# Designing an antibody Fv against a Moraxella helix-turn-helix domain-containing protein

Target sequence: MSLNNTPPTTSDKLVTFTDLANDPAGITPRLTLARLTNKHPITITRWVRKGLLPKPLTINKTQYFRNSDILAFINSQSE

Starting Fv: VH: EVKLLESGPGLVAPSESLSITCTISGFSLTDNIVSWIRQPPGKGLEWLGVIRKDGSTAFNSLFKSRLSITRDNSKSQVFLEMDSLQTDDTAMYYCAKRDGLRPLAYWGQGTSVTVSS VL: EIVMTQSPKFMSTSIGDRVNITCKATQNVLFLVTWYQQKPGQSPQALIFLTSRRHTGVPARFTGSGSGTDFTLTINNVKSEDLADYFCLQSLQLPRTFGSGTKLEIK

Computed backbone of the complex, before any changes:
Amino acid sequence: MSLNNTPPTTSDKLVTFTDLANDPAGITPRLTLARLTNKHPITITRWVRKGLLPKPLTINKTQYFRNSDILAFINSQSE
Amino acid sequence: EVKLLESGPGLVAPSESLSITCTISGFSLTDNIVSWIRQPPGKGLEWLGVIRKDGSTAFNSLFKSRLSITRDNSKSQVFLEMDSLQTDDTAMYYCAKRDGLRPLAYWGQGTSVTVSS
Amino acid sequence: EIVMTQSPKFMSTSIGDRVNITCKATQNVLFLVTWYQQKPGQSPQALIFLTSRRHTGVPARFTGSGSGTDFTLTINNVKSEDLADYFCLQSLQLPRTFGSGTKLEIK
């Protein structure tokens, strides 16, 4: 019996804007976006209604936003 | 329907100042940003500055000592002023609007300004 | 400021050809690049935003690609109405900066 070295573990962490920037083709749940922006989830819904963000994708009753849309939206707010 | 329309003096003498009005319809200035861009004859596009939803402004540093952008929300108008014009300020002047994630999505038709003695 | 280097400056092509126009940014602009078409005597019109998304009403023969610092506008099956100047724009930061433009001529 031989004991192999344990592979490096990947530590869990909260999703960050850097993570989104590294995966622009990915998607992020509405509740995660609310956390990232430090806003109530209803504020995310308001942004969609005002046309500031595109409509979310709905997958298994959960709303998701494209990472590229999130990043473009954040950039537009600093204009 | 979103529309922007520029109106200016056409001809300006060197060292004088320029005032151009952008009249908008189909959107609110308190909910949208408006930018100014110019295009010298036969040349590329130069971004001049922006007025934001809250009325704050930002300018291209190449021009910022000469530029002022203001607005009158009740008249749906944005104003560009530029001081100390020279002949190389001859250009077509445009105002433009962001639309959601699309920067400079809607443009006016432009107004021609010639700086000549 | 971020400089957008656009090439070629001039391009002469034939109807039905494929044309590639490139922009290179002096720093990473993510995907925040917009392409504009300016027909003779007209104001610029948006073609492509966020690198690859077509603006409403833009024909499918216009496609955009790239990321980071290198971006391409491709015009497939060129038509006579495509005679125009083309400009890229970075919108990562202020001041907004445009490429110097590409004049597309039809033989």

The site centers on a helical stretch of the target, comprising S68, D69, L71, A72, F73, N75 and S76. Around it lie strand residue R66 and loop residues P24, G51, L52, P54 and E79. Numbering runs sequentially along each chain, without an antibody numbering scheme.

All structures and binding outcomes here are computational estimates, and none has been measured. Each mutant is made from and compared with the reference, the best design so far.

## Heavy-chain L101I

Q: Heavy-chain L101, in CDR-H3, nestles against target P54, D69, A72 and F73. What does isoleucine do here?

A: The modelled interface improves, and this mutant becomes the reference. I101 touches the same residues, so the contacts alone do not explain the gain. Branching nearer the backbone may suit the shape of this largely nonpolar patch.

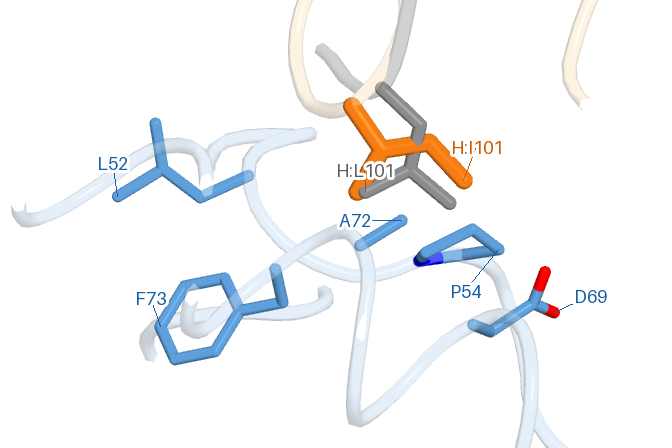
Heavy-chain L101I, with the old side chain in gray, the new one in orange and target L52, P54, D69, A72 and F73 in blue. In every panel, a dashed line is a polar contact in that particular model; the description keeps to bonds found in a majority of the models.

## Light-chain S91L

Q: Light-chain S91, in CDR-L3, only grazes target N75. How does leucine fare?

A: Computed binding goes down sharply, and the reference keeps serine. The mutant cannot be placed reliably on the target. Leucine may be too bulky or too nonpolar for this part of the loop.

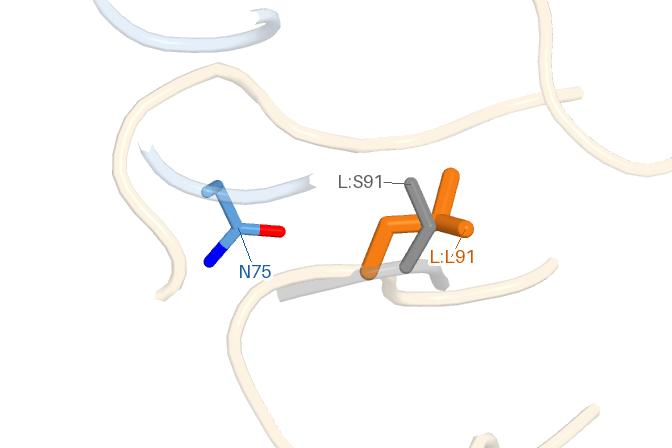
Light-chain S91L beside target N75.

## Light-chain F31N

Q: In CDR-L1, light-chain F31 rests against target P24, S68 and L71. What follows from a substitution to asparagine?

A: The predicted effect is strongly negative, so F31 stays. N31 makes no consistent contact with the target. A small polar amide probably cannot cover the surface that the broad ring spans.

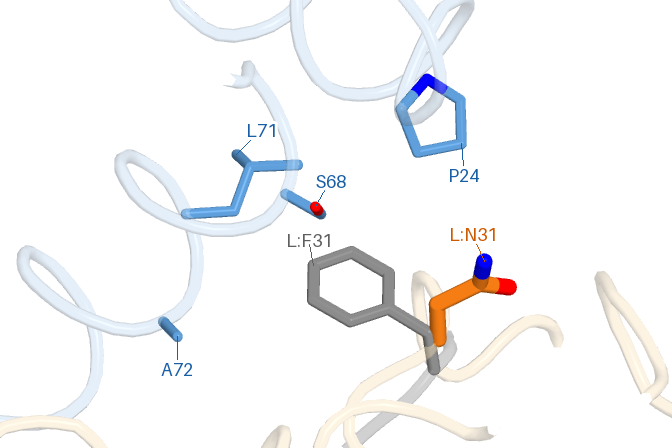
Light-chain F31N with target P24, S68, L71 and A72.

## Heavy-chain G100F

Q: Heavy-chain G100, in CDR-H3, lightly brushes target G51, L52 and S76. What happens with phenylalanine?

A: The modelled interface deteriorates greatly, and glycine is retained. No dependable binding arrangement emerges. The ring may crowd the target, or the loop may need a backbone shape that glycine adopts more easily.

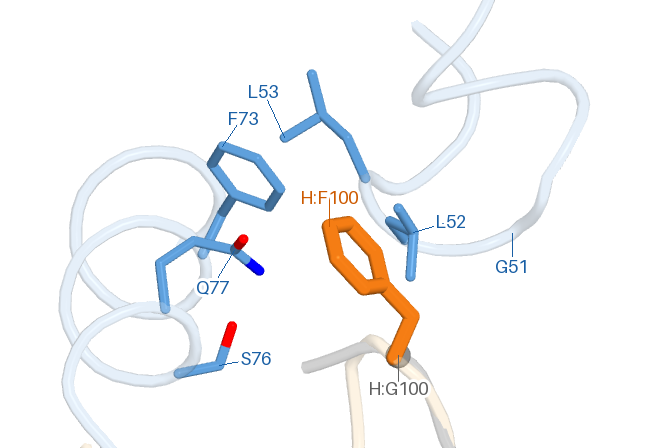
Heavy-chain G100F overlaid on the reference pose, with target G51, L52, L53, F73, S76 and Q77.

## Light-chain F31L

Q: Leucine now replaces light-chain F31, the residue against target P24, S68 and L71. How does an aliphatic side chain compare?

A: It is predicted to diminish binding severely and is not kept. The mutant's position on the target is uncertain. Since both asparagine and leucine fall short, this spot seems to need the ring's size or flat shape, beyond hydrophobicity alone.

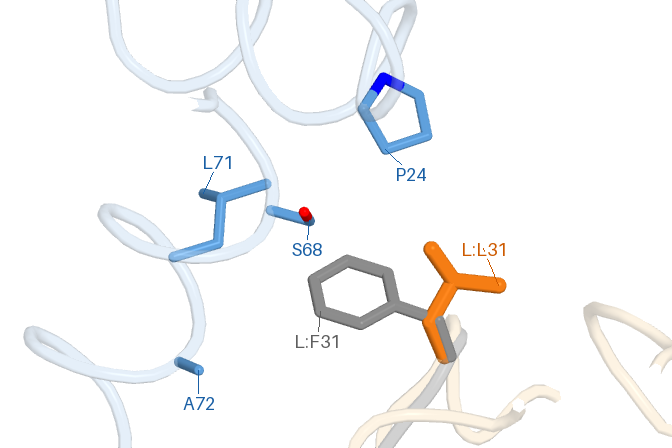
Light-chain F31L overlaid on the reference pose, with target P24, S68, L71 and A72.

## Light-chain S91I

Q: Light-chain S91, with its glancing contact to target N75, becomes isoleucine. What is the result?

A: The predicted effect is large and negative, leaving the reference unchanged. As with leucine, no trustworthy placement is found. Both results suggest a poor fit for bulky nonpolar groups, although loss of the serine hydroxyl could also matter.

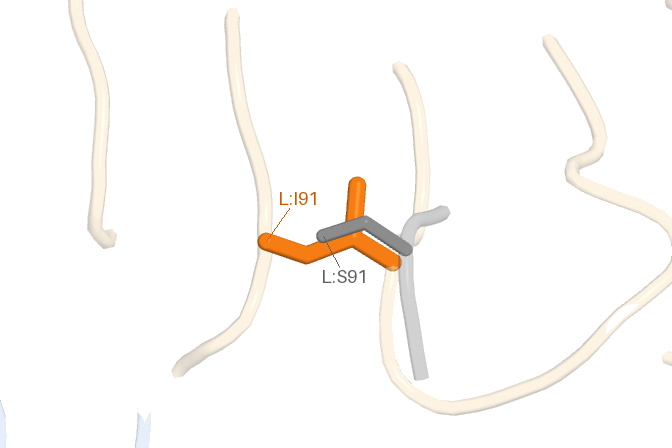
Light-chain S91I, with no target residue near enough to be drawn.

## Light-chain L92Y

Q: Light-chain L92, in CDR-L3, hydrogen-bonds through its backbone to target N75. What does tyrosine change?

A: Computed binding goes down, and leucine remains. Y92 preserves the backbone hydrogen bond, so the contacts leave the decline unexplained.

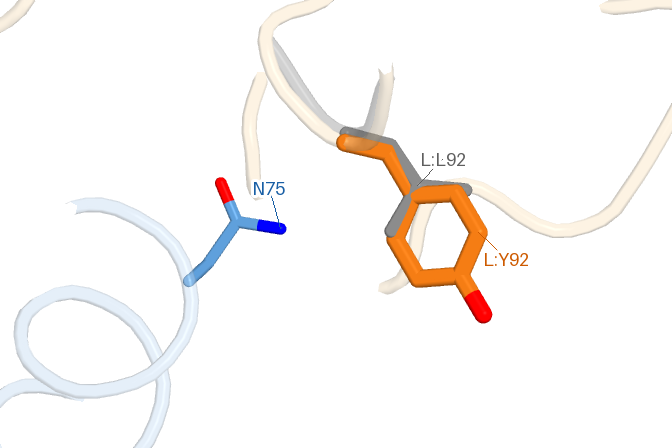
Light-chain L92Y next to target N75.

## Light-chain R53H

Q: Light-chain R53, in CDR-L2, forms a salt bridge with target D69 and a hydrogen bond with S68, while lying near the target's positively charged R66. How does histidine fare?

A: The modelled interface deteriorates sharply, and arginine stays. The mutant has no well-defined bound position. Histidine is shorter and mostly neutral, so losing the salt bridge probably outweighs any relief from repulsion by target R66.

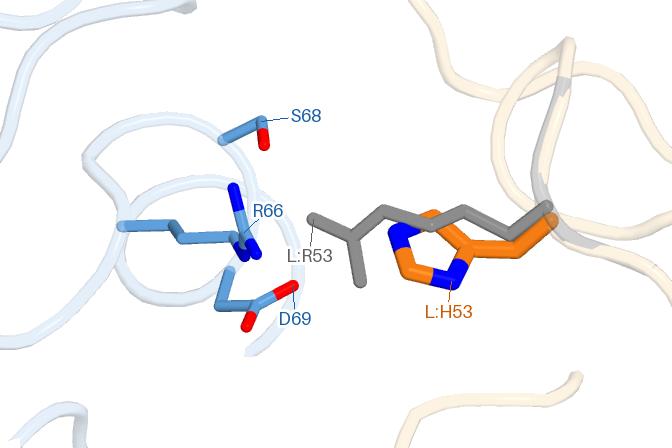
Light-chain R53H overlaid on the reference pose, with target R66, S68 and D69.

## Heavy-chain I33D

Q: Heavy-chain I33, in CDR-H1, lies against target E79. What does aspartate do in its place?

A: The substitution is predicted to diminish binding greatly and is dropped. The complex is too uncertain to assign new contacts. Aspartate plausibly removes nonpolar packing while bringing a negative charge up to the target's glutamate.

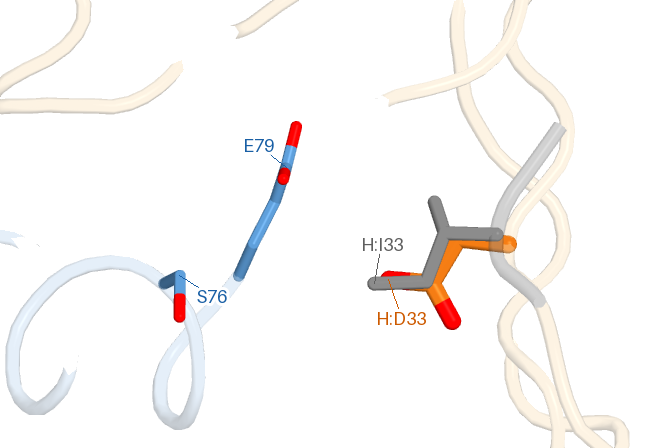
Heavy-chain I33D overlaid on the reference pose, with target S76 and E79.

## Heavy-chain I101W

Q: Heavy-chain I101 occupies the patch formed by target P54, D69, A72 and F73. What if it becomes tryptophan?

A: Computed binding goes down steeply, so isoleucine is carried forward. No reliable docking geometry results. Leucine and isoleucine both fit here, which suggests that the much larger indole ring exceeds the available space.

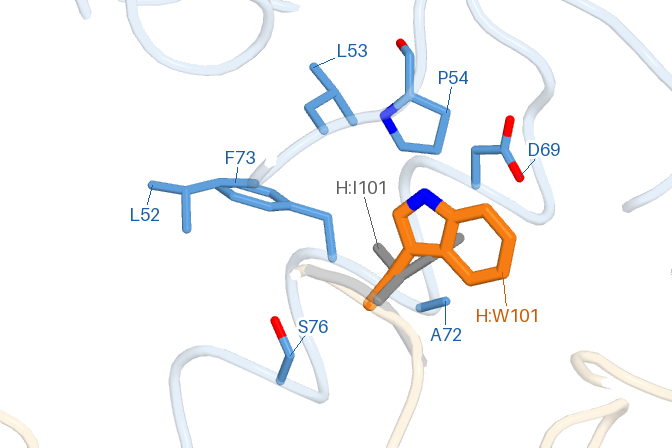
Heavy-chain I101W overlaid on the reference pose, with target residues including P54, D69, A72 and F73.

## Heavy-chain R52K

Q: Heavy-chain R52, in CDR-H2, leans on target E79 and hydrogen-bonds to its backbone. How does lysine compare?

A: The predicted effect is negative, and the reference keeps arginine. K52 still touches target E79 but loses the hydrogen bond. Because the charge is conserved, arginine's reach and hydrogen-bonding geometry probably make the difference.

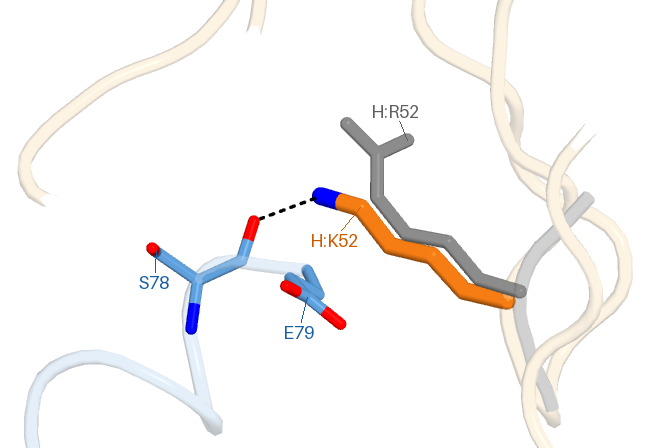
Heavy-chain R52K with target S78 and E79.

## Heavy-chain R98D

Q: In CDR-H3, heavy-chain R98 contacts target S76 and forms a salt bridge with E79. What is the effect of aspartate?

A: The modelled interface deteriorates severely, and R98 is retained. Where the mutant would sit is unclear. Reversing the charge likely turns attraction to target E79 into repulsion.

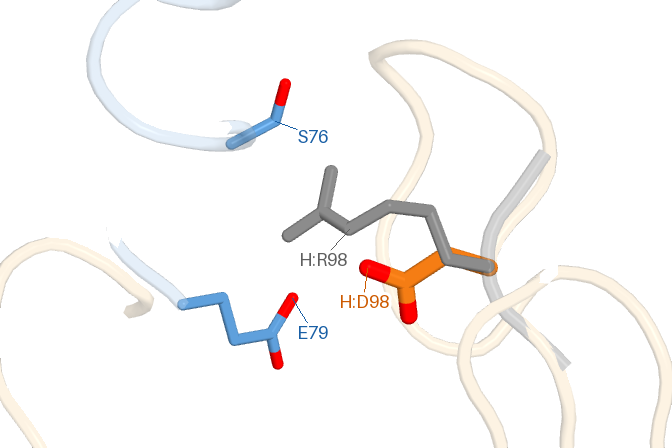
Heavy-chain R98D overlaid on the reference pose, with target S76 and E79.

## Light-chain S52A

Q: Light-chain S52, in CDR-L2, has no lasting contact with the target. What happens with alanine?

A: Computed binding is essentially unchanged, and the substitution is not adopted. A52 does not engage the target either, so the hydroxyl appears to contribute little.

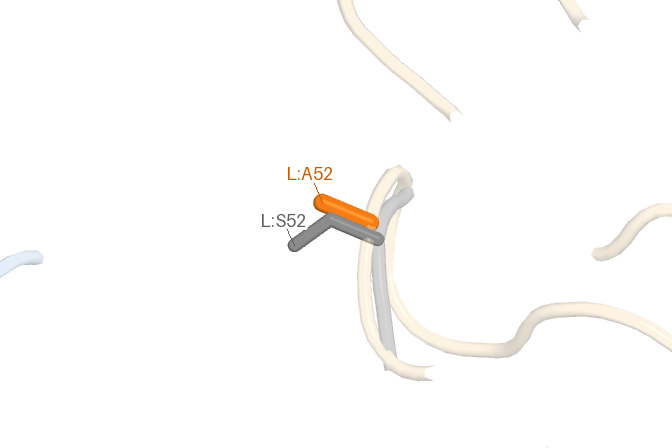
Light-chain S52A, with no target residue close enough to appear.

## Heavy-chain K53P

Q: Heavy-chain K53, in CDR-H2, just skims target L52. How does proline fare?

A: Proline is predicted to boost binding, and this mutant becomes the reference. P53 makes no persistent target contact, so direct contacts do not account for the gain. Its rigid ring might steady the loop carrying heavy-chain R52.

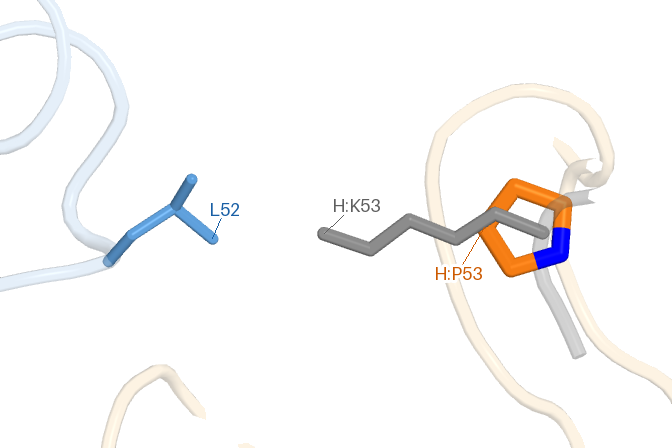
Heavy-chain K53P with target L52.

## Light-chain L32I

Q: Light-chain L32, in CDR-L1, sits against target A72 and N75. What does isoleucine do here?

A: Computed binding goes down, and leucine stays. I32 makes only faint contact with the same residues. Shifting the branch toward the backbone probably draws bulk away from the target helix.

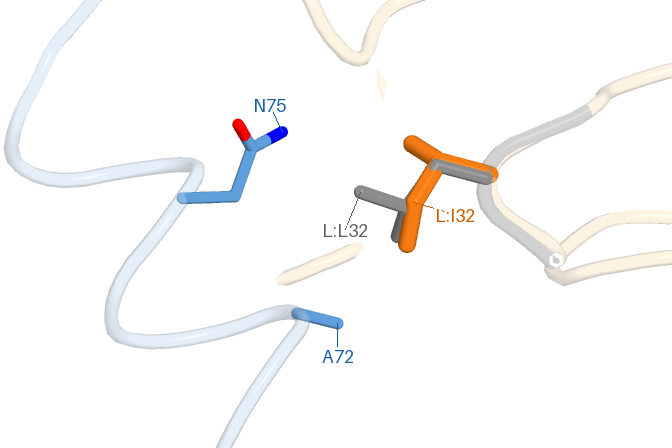
Light-chain L32I with target A72 and N75.

## The resulting design

The best design combines heavy-chain L101I and K53P with the original light chain. Its predicted binding is far better than that of the starting Fv, and its interface is modelled with moderate confidence.

Final Fv: VH: EVKLLESGPGLVAPSESLSITCTISGFSLTDNIVSWIRQPPGKGLEWLGVIRPDGSTAFNSLFKSRLSITRDNSKSQVFLEMDSLQTDDTAMYYCAKRDGIRPLAYWGQGTSVTVSS VL: EIVMTQSPKFMSTSIGDRVNITCKATQNVLFLVTWYQQKPGQSPQALIFLTSRRHTGVPARFTGSGSGTDFTLTINNVKSEDLADYFCLQSLQLPRTFGSGTKLEIK

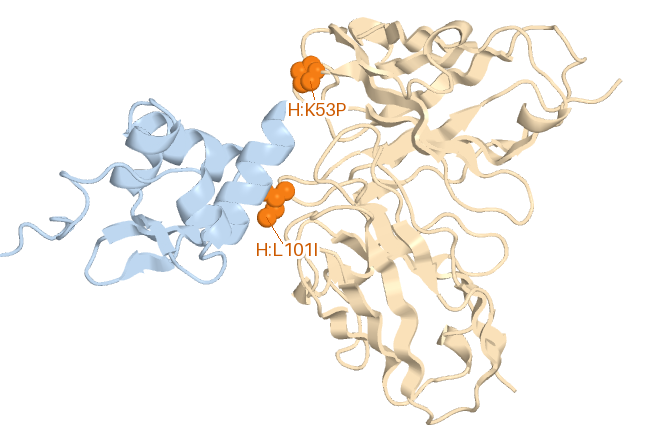
The final complex, with the target in pale blue, the Fv in pale orange and the side chains from heavy-chain L101I and K53P as orange spheres.

## What this target wants from a binder

The predictions favor closely fitted nonpolar side chains along the target helix. Heavy-chain I101 covers the patch around target P54 and F73, light-chain F31 lays an aromatic ring against target P24 and L71, and light-chain L32 and L50 meet target A72. Shape preferences are local: isoleucine is favored over leucine at heavy-chain 101, and the reverse holds at light-chain 32.

They also favor arginines facing the target's acidic residues. Light-chain R53 pairs with target D69. Target E79 takes salt bridges from heavy-chain R98 and light-chain R96, a hydrogen bond to its backbone from heavy-chain R52, and packing from heavy-chain I33 and light-chain L94. The roles of light-chain L50, L94 and R96 rest on modelled contacts alone. Outside the direct contacts, proline is preferred to lysine at heavy-chain 53.

The predictions argue against acidic residues near target E79, shorter replacements for the contacting arginines, and loss of the ring at light-chain 31. They also disfavor added bulk at light-chain 91 and 92 and at heavy-chain 100 and 101.